Editing a minibinder against a bacterial four-helix bundle

The surface covered by this binder lay along two helices of a bacterial four-helix bundle protein. Aromatic and aliphatic side chains ran down its middle, beside a stretch of glycine, threonine and serines, and charged residues lined its edges.

The target sequence was: MAKDPSRGEFRKRLYFFTLKLIEFIDQLPKDNVSQRIGDELFGSGTSVISSYIEASAATSTKEINIHTIASLKYANECKLWLALVRDSKRAKPEKVKWFLDELDDISKILADSIKK

The starting binder, a helical protein of 79 residues, was: MEDLEKLAEKLASSDSPLDKKAYGGVKFIAMVGVDKEKQKELEELVSKENIDEEIKNKIMKLARKIIRDNRKEILEKLN

Here is the predicted structure of the unmutated complex.
Amino acid sequence: MAKDPSRGEFRKRLYFFTLKLIEFIDQLPKDNVSQRIGDELFGSGTSVISSYIEASAATSTKEINIHTIASLKYANECKLWLALVRDSKRAKPEKVKWFLDELDDISKILADSIKK
Amino acid sequence: MEDLEKLAEKLASSDSPLDKKAYGGVKFIAMVGVDKEKQKELEELVSKENIDEEIKNKIMKLARKIIRDNRKEILEKLN
Repeated sequence: MAKDPSRGEFRKRLYFFTLKLIEFIDQLPKDNVSQRIGDELFGSGTSVISSYIEASAATSTKEINIHTIASLKYANECKLWLALVRDSKRAKPEKVKWFLDELDDISKILADSIKK
Repeated sequence: MEDLEKLAEKLASSDSPLDKKAYGGVKFIAMVGVDKEKQKELEELVSKENIDEEIKNKIMKLARKIIRDNRKEILEKLN
């Protein structure tokens, strides 16, 4: 079956988000607190795309929804860590804003794909 | 390939929050199927019987490098 082009574009969007997130993490301050936040961001950020790909490979509606919900949860976890980075002044607010705006869009797309 | 995915799920079942930090990147790499040579070092680290915090950090750093350095291959496989 031919792939849905919009799904392929979303997978690429998630990968681009992940790449920008890794670059952002690499630029965080080197103190222990900043590094711990970066570790949480890396884990939750990569789990957004890995859970989404897992949903794409699933064959039952139940499994698809389970993994899509997980992806949405990880997107929300990213938002929390990014807000902490912003509010603790560990990165420029406008840089964090880009990620939060992108995660808002990603979260809406994920939520819309949870179906009955 | 299947070995890495199974080991990633083993990491994800741990009670430690640090295991979660390593899990996402490893699972992404396994599911996309990045070139086997580039994954070999990662498989070795993930297959260790005793994965302490130092090894988990090595796994995270290596996963970051693989994801960053293999953009073209990953984009092609995400189509």

All structures and effects on binding were computed, and none was measured. At each step, a script made one edit to the template, meaning the best design up to that point.

The first step tested I67→V, in the binder's fourth helix, and the variant was predicted to bind far less strongly than the template. Isoleucine had rested against target Y15 and I22, with a backbone hydrogen bond to Y15. Valine, one carbon smaller, kept only I22, and binder K21, R71 and L75 also lost contacts. The fit here appeared to depend on isoleucine's full length.

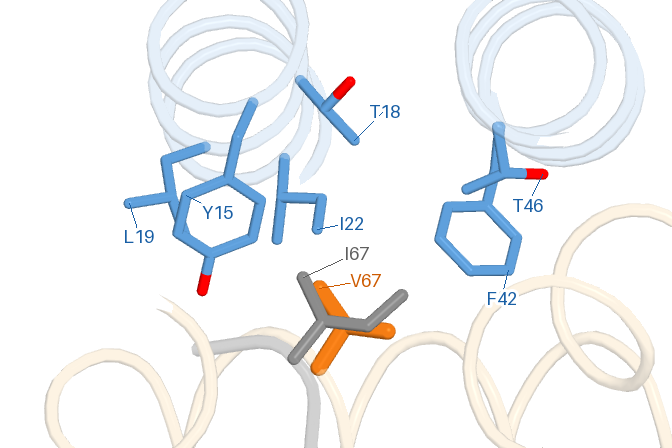
I67→V near target Y15, I22 and F42, with the old side chain gray, the new one orange and target residues blue. Each close-up shows one of several predicted models, with close polar atoms joined by dashes; only those that persist from model to model count as bonds in the text.

Predicted affinity after R64→Y, a turn earlier on the same helix, was reduced. Arginine had formed a salt bridge with target D26 and lain against F42, whereas tyrosine met only target I22. A rigid, neutral ring was probably a poor substitute for a flexible chain with a charged tip.

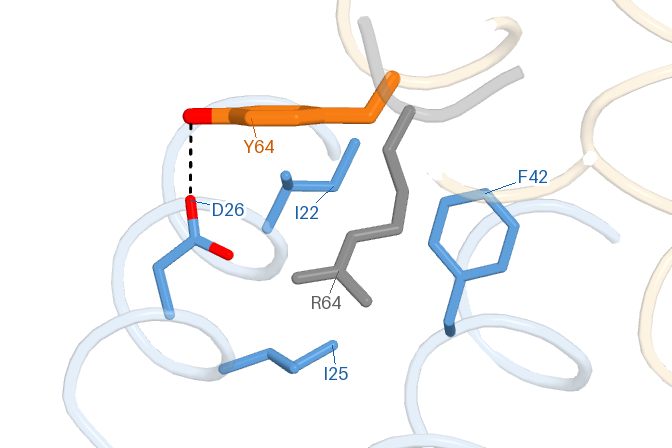
R64→Y beside target I22, D26 and F42.

With D19→E in place in the second helix, modelled binding rose, and the variant became the template. Neither acid made a lasting contact with the target, so any benefit was presumably indirect. Elsewhere, binder K56 gained a salt bridge to target D39 and binder N79 settled against target K12, although binder E53 also came near the like charge of D39.

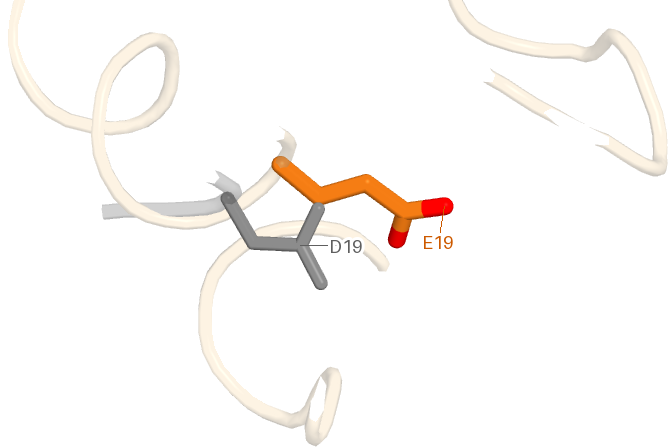
D19→E, with no target residue close enough to show.

The next step assessed R71→S in the fourth helix, and this variant was expected to bind less strongly than the template. Serine still touched target Y15 and L19, as arginine had, but likely covered much less of those large side chains. Binder N79 also stopped resting against target K12, while binder R64 picked up target I25.

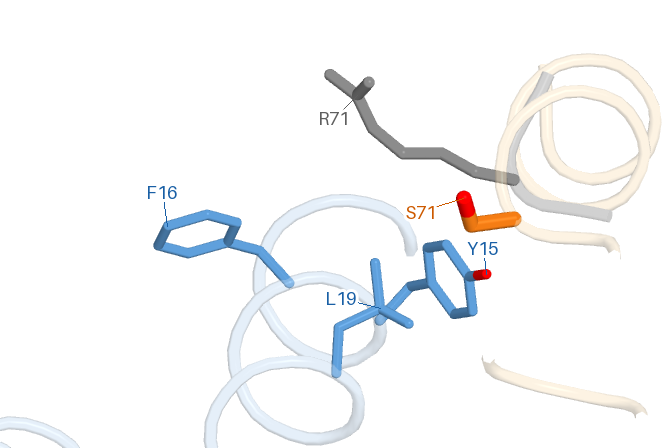
R71→S beside target Y15, F16 and L19.

Computed affinity after E53→Q, early in the fourth helix, was about unchanged, so the template stayed. Glutamate had made a salt bridge with target R36 while sitting near the negative D39, and glutamine merely grazed D39. Removing the charge may have cancelled an attraction and a repulsion together.

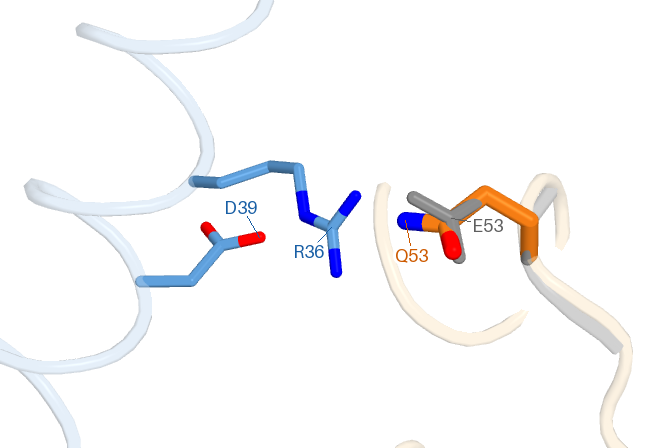
E53→Q near target R36 and D39.

With M60→N, further along that helix, predicted binding fell. Methionine had spanned target D39 and F42, but asparagine reached only F42. A long, pliable, nonpolar side chain can mould itself to an aromatic ring, which a short polar amide probably did less well.

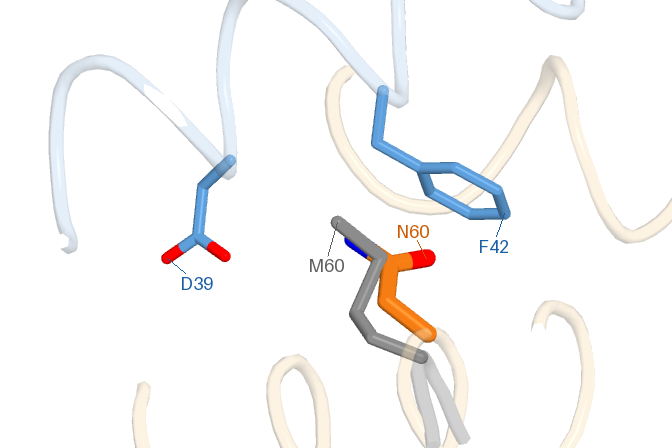
M60→N beside target D39 and F42.

Binder position 64 was tested again with R64→W, and the variant bound less strongly than the template in the prediction. In this template arginine lay against target I22 and F42, and tryptophan kept only I22. Binder A63 and I67 also lost F42, and binder R68 lost its salt bridge to target D26. Both aromatic replacements had given up F42, suggesting that a bulky ring did not seat well here.

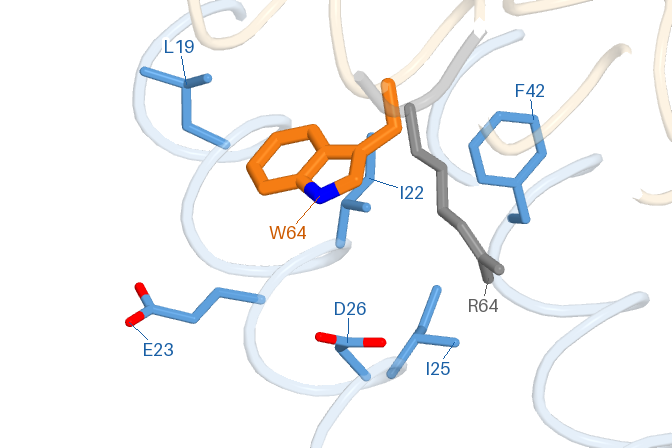
R64→W among target I22, I25, D26 and F42.

After K56→Y in the fourth helix, expected affinity was much the same, and the edit was not kept. Lysine had paired with target D39 while lying near the positive R36. Tyrosine leaned on D39 and hydrogen-bonded to it. Trading a salt bridge and a repulsion for neutral contacts seemed to come out even.

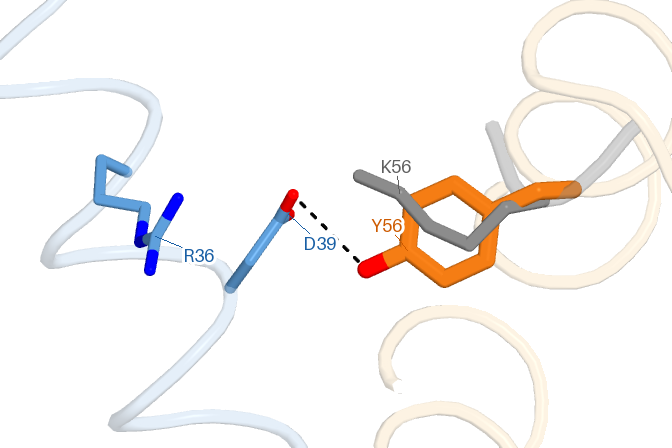
K56→Y near target R36 and D39.

With V46→L in the third helix, computed binding rose, and the edit joined D19→E in the template. Neither valine nor leucine engaged the target consistently, and the only new contact was binder K56 resting against target D39. The larger side chain may have adjusted the binder's internal packing, but the contacts did not explain the gain.

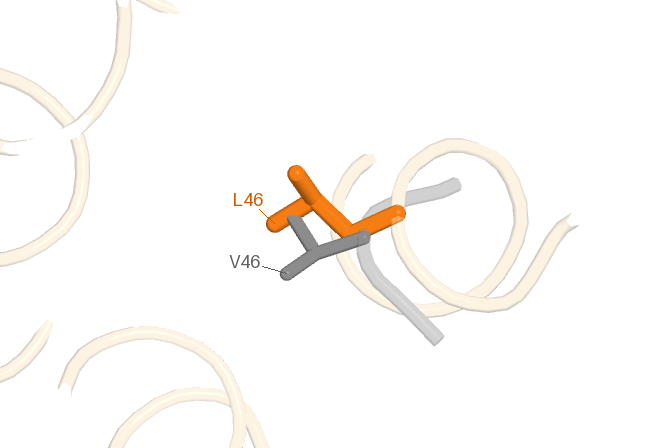
V46→L, with no target residue near enough to draw.

The following step tested K21→Y in the second helix, and the variant was predicted to bind more strongly, making it the new template. Lysine had lain against target E40 and formed a salt bridge with it. Tyrosine spread across target R36, D39 and E40 and hydrogen-bonded to R36, while binder K20 took over the pairing with E40. The ring apparently added coverage without costing the interface that charge pair.

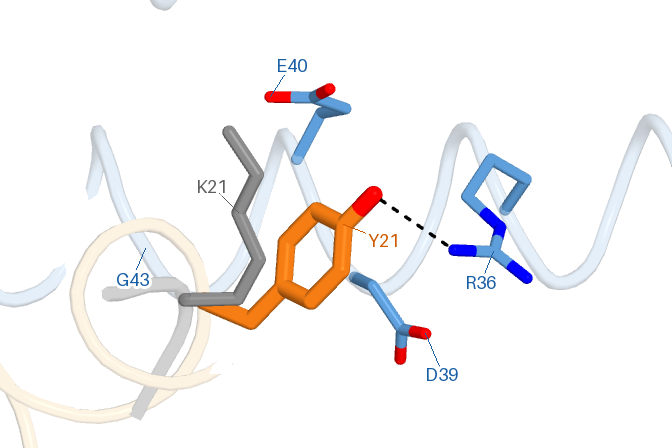
K21→Y beside target R36, D39 and E40.

Modelled affinity after I74→P, late in the fourth helix, was greatly reduced. Isoleucine had sat against target Y15, but the proline variant could not be placed on the target with confidence. Proline lacks the backbone amide hydrogen that a helix relies on, so it may have distorted the whole stretch facing Y15.

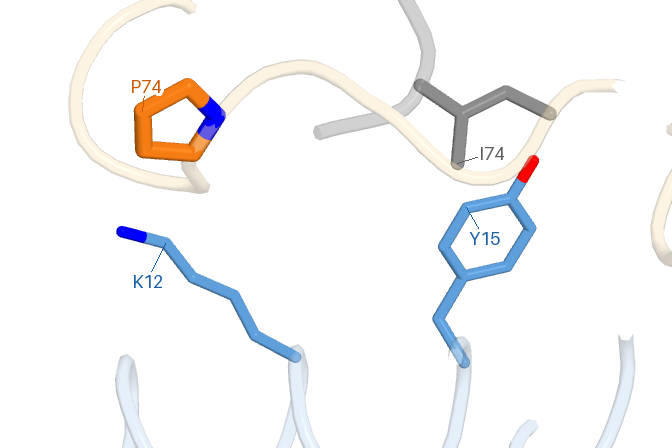
I74→P overlaid on the template's pose, near target K12 and Y15.

With G24→H in the second helix, predicted binding fell sharply. Glycine had just brushed target T46, S47 and S50, while histidine met target G43 in a shifted pose. Binder K20 lost target E40, and binder Y21 moved its hydrogen bond from target R36 to E40. The helices probably approached too closely here to admit a ring.

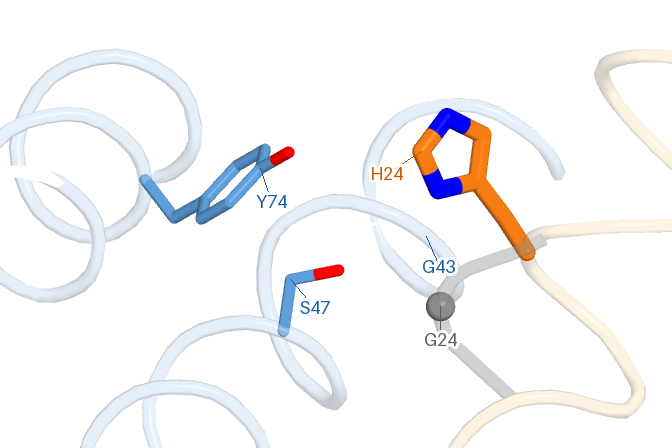
G24→H near target G43, S47 and Y74, with the old binder overlaid on the new pose.

Next came L75→Q, near the binder's C-terminus, and the variant was expected to bind about as strongly as the template, which was retained. Leucine had touched target K12 and Y15, and glutamine kept Y15 alone. The contact with K12 seemed to count for little, leaving room for a polar side chain.

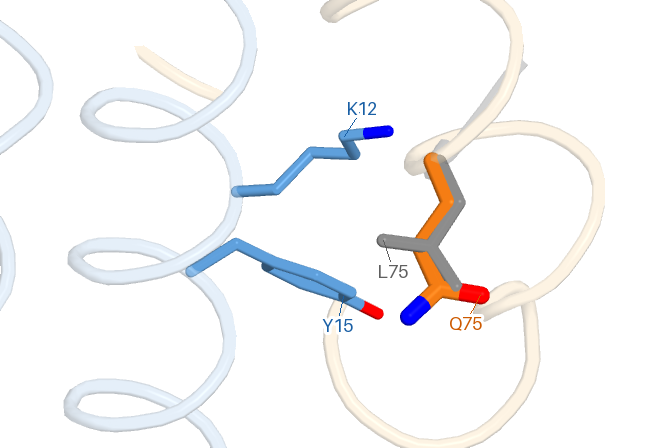
L75→Q beside target K12 and Y15.

Computed affinity after G24→S was greatly reduced. Like histidine, serine met target G43 in place of glycine's light contacts, and binder K20 again lost target E40. Binder G25 also lost its backbone hydrogen bond to target T46. Since even a small side chain disturbed the fit, glycine's value likely lay in letting the backbone come close.

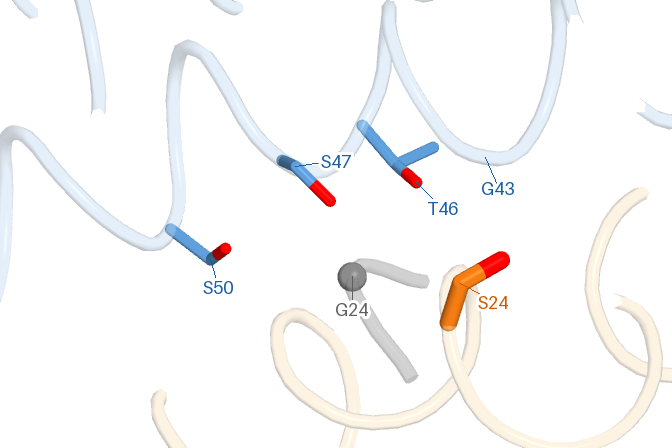
G24→S near target G43, T46, S47 and S50.

With F28→H, a turn further along the second helix, modelled binding dropped steeply. Phenylalanine had nestled among target Y15, I49 and I53, and with histidine no reliable arrangement of the complex emerged. That largely nonpolar patch presumably suited a phenyl ring much better than a smaller ring whose nitrogens need hydrogen-bonding partners.

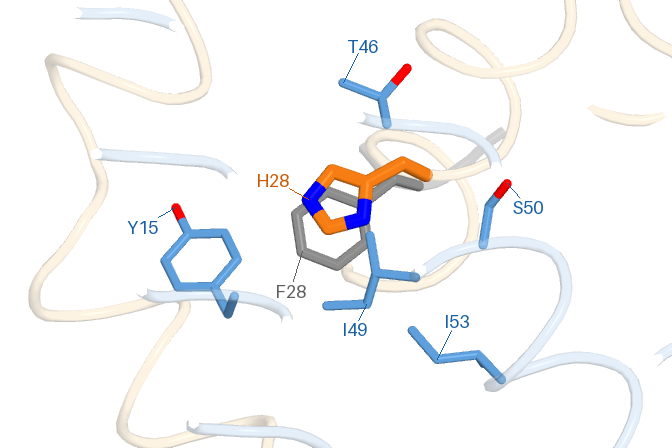
F28→H among target Y15, I49 and I53.

Another step assessed I67→S, and the variant was predicted to bind far less strongly than the template. Isoleucine by then contacted target Y15, I22 and F42, whereas the serine variant's position on the target was uncertain. Together with the valine result, this suggested that the site required nonpolar bulk and tolerated little shrinkage.

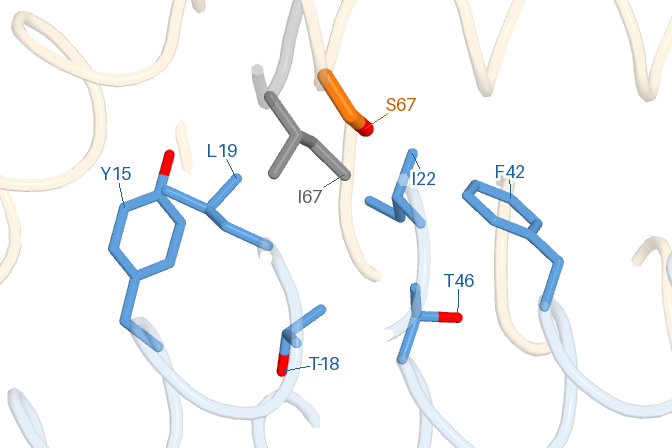
I67→S among target Y15, I22 and F42.

Expected affinity after K27→N in the second helix was essentially unchanged, and the template stood. Lysine had stretched along target S50 and E54. Asparagine hydrogen-bonded to S50 instead, and binder M31 picked up E54, which may have made up for the shorter reach.

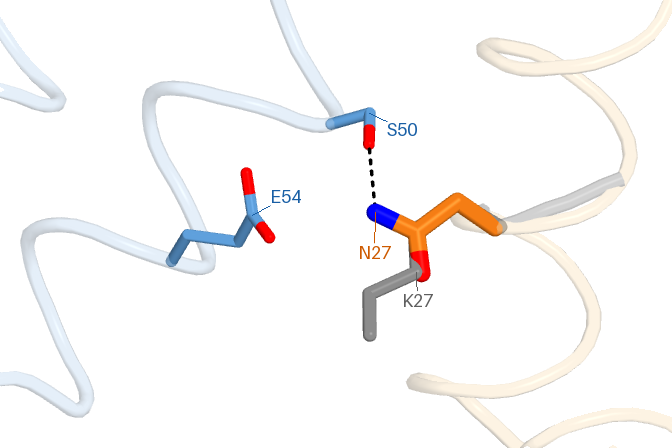
K27→N beside target S50 and E54.

With L78→I at the end of the fourth helix, predicted binding stayed about level, and leucine was retained. Both isomers lay against target R11 and Y15 and made a backbone hydrogen bond to R11. Binder I67 no longer rested on Y15, but the similar size and chemistry at position 78 seemed sufficient.

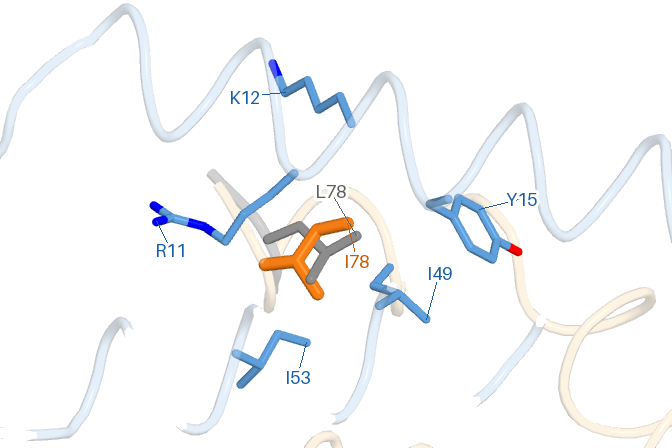
L78→I near target R11, K12 and Y15.

The R68→V edit, also in the fourth helix, gave a variant computed to bind about as strongly as the template, and it was not carried forward. Arginine's salt bridge with target D26 gave way to valine's nonpolar contacts with target L19 and I22, while binder I67 stopped resting on target Y15. The new packing plausibly offset those losses.

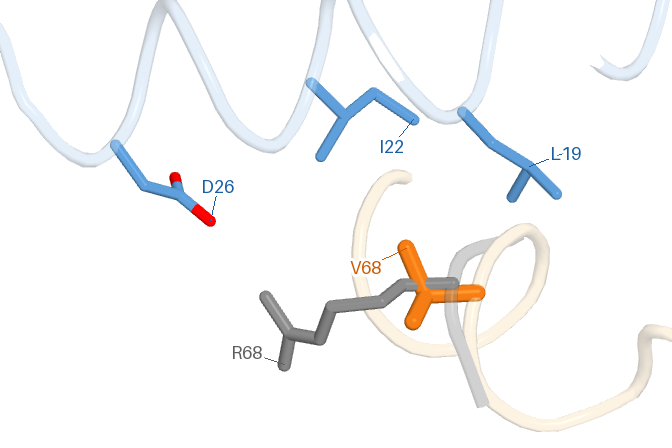
R68→V beside target L19, I22 and D26.

The best design overall carried D19→E, V46→L and K21→Y. It was predicted to bind far more strongly than the starting binder, and its interface was modelled with confidence.

Its sequence was: MEDLEKLAEKLASSDSPLEKYAYGGVKFIAMVGVDKEKQKELEELLSKENIDEEIKNKIMKLARKIIRDNRKEILEKLN

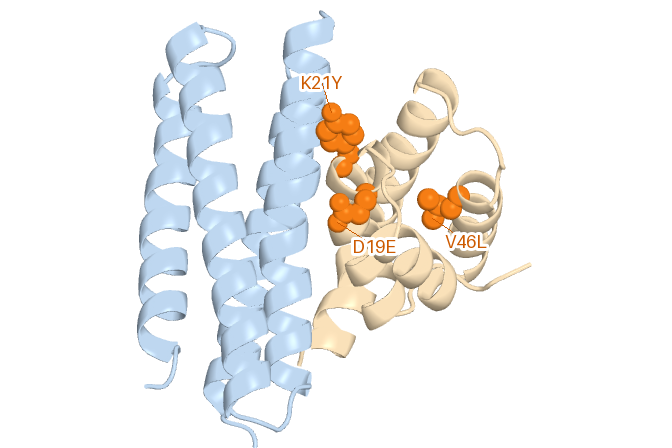
The final complex, with the target pale blue, the binder pale orange, and the side chains from D19→E, K21→Y and V46→L as orange spheres.

The predictions favored a binder that covered the target's nonpolar middle with substantial side chains. That meant phenylalanine at binder position 28 against target Y15, I49 and I53, isoleucine at 67 against target Y15, I22 and F42, and methionine at 60 against target D39 and F42. Long, flexible arginines were preferred at binder positions 64 and 71, and glycine at 24, where the helices seemed to meet closely. At the charged edge, the predictions favored tyrosine at 21, with binder K20 pairing with target E40. Glutamate at 19 and leucine at 46 helped without steady target contacts, for reasons that remained unclear.

Binder positions 27, 53, 56, 68, 75 and 78 each tolerated the one alternative tried, so several of the salt bridges looked replaceable. The edits to avoid, by these predictions, were adding a side chain at 24, shrinking 67 or 71, putting smaller polar residues at 28 or 60, placing aromatic rings at 64, and introducing proline into the helix at 74.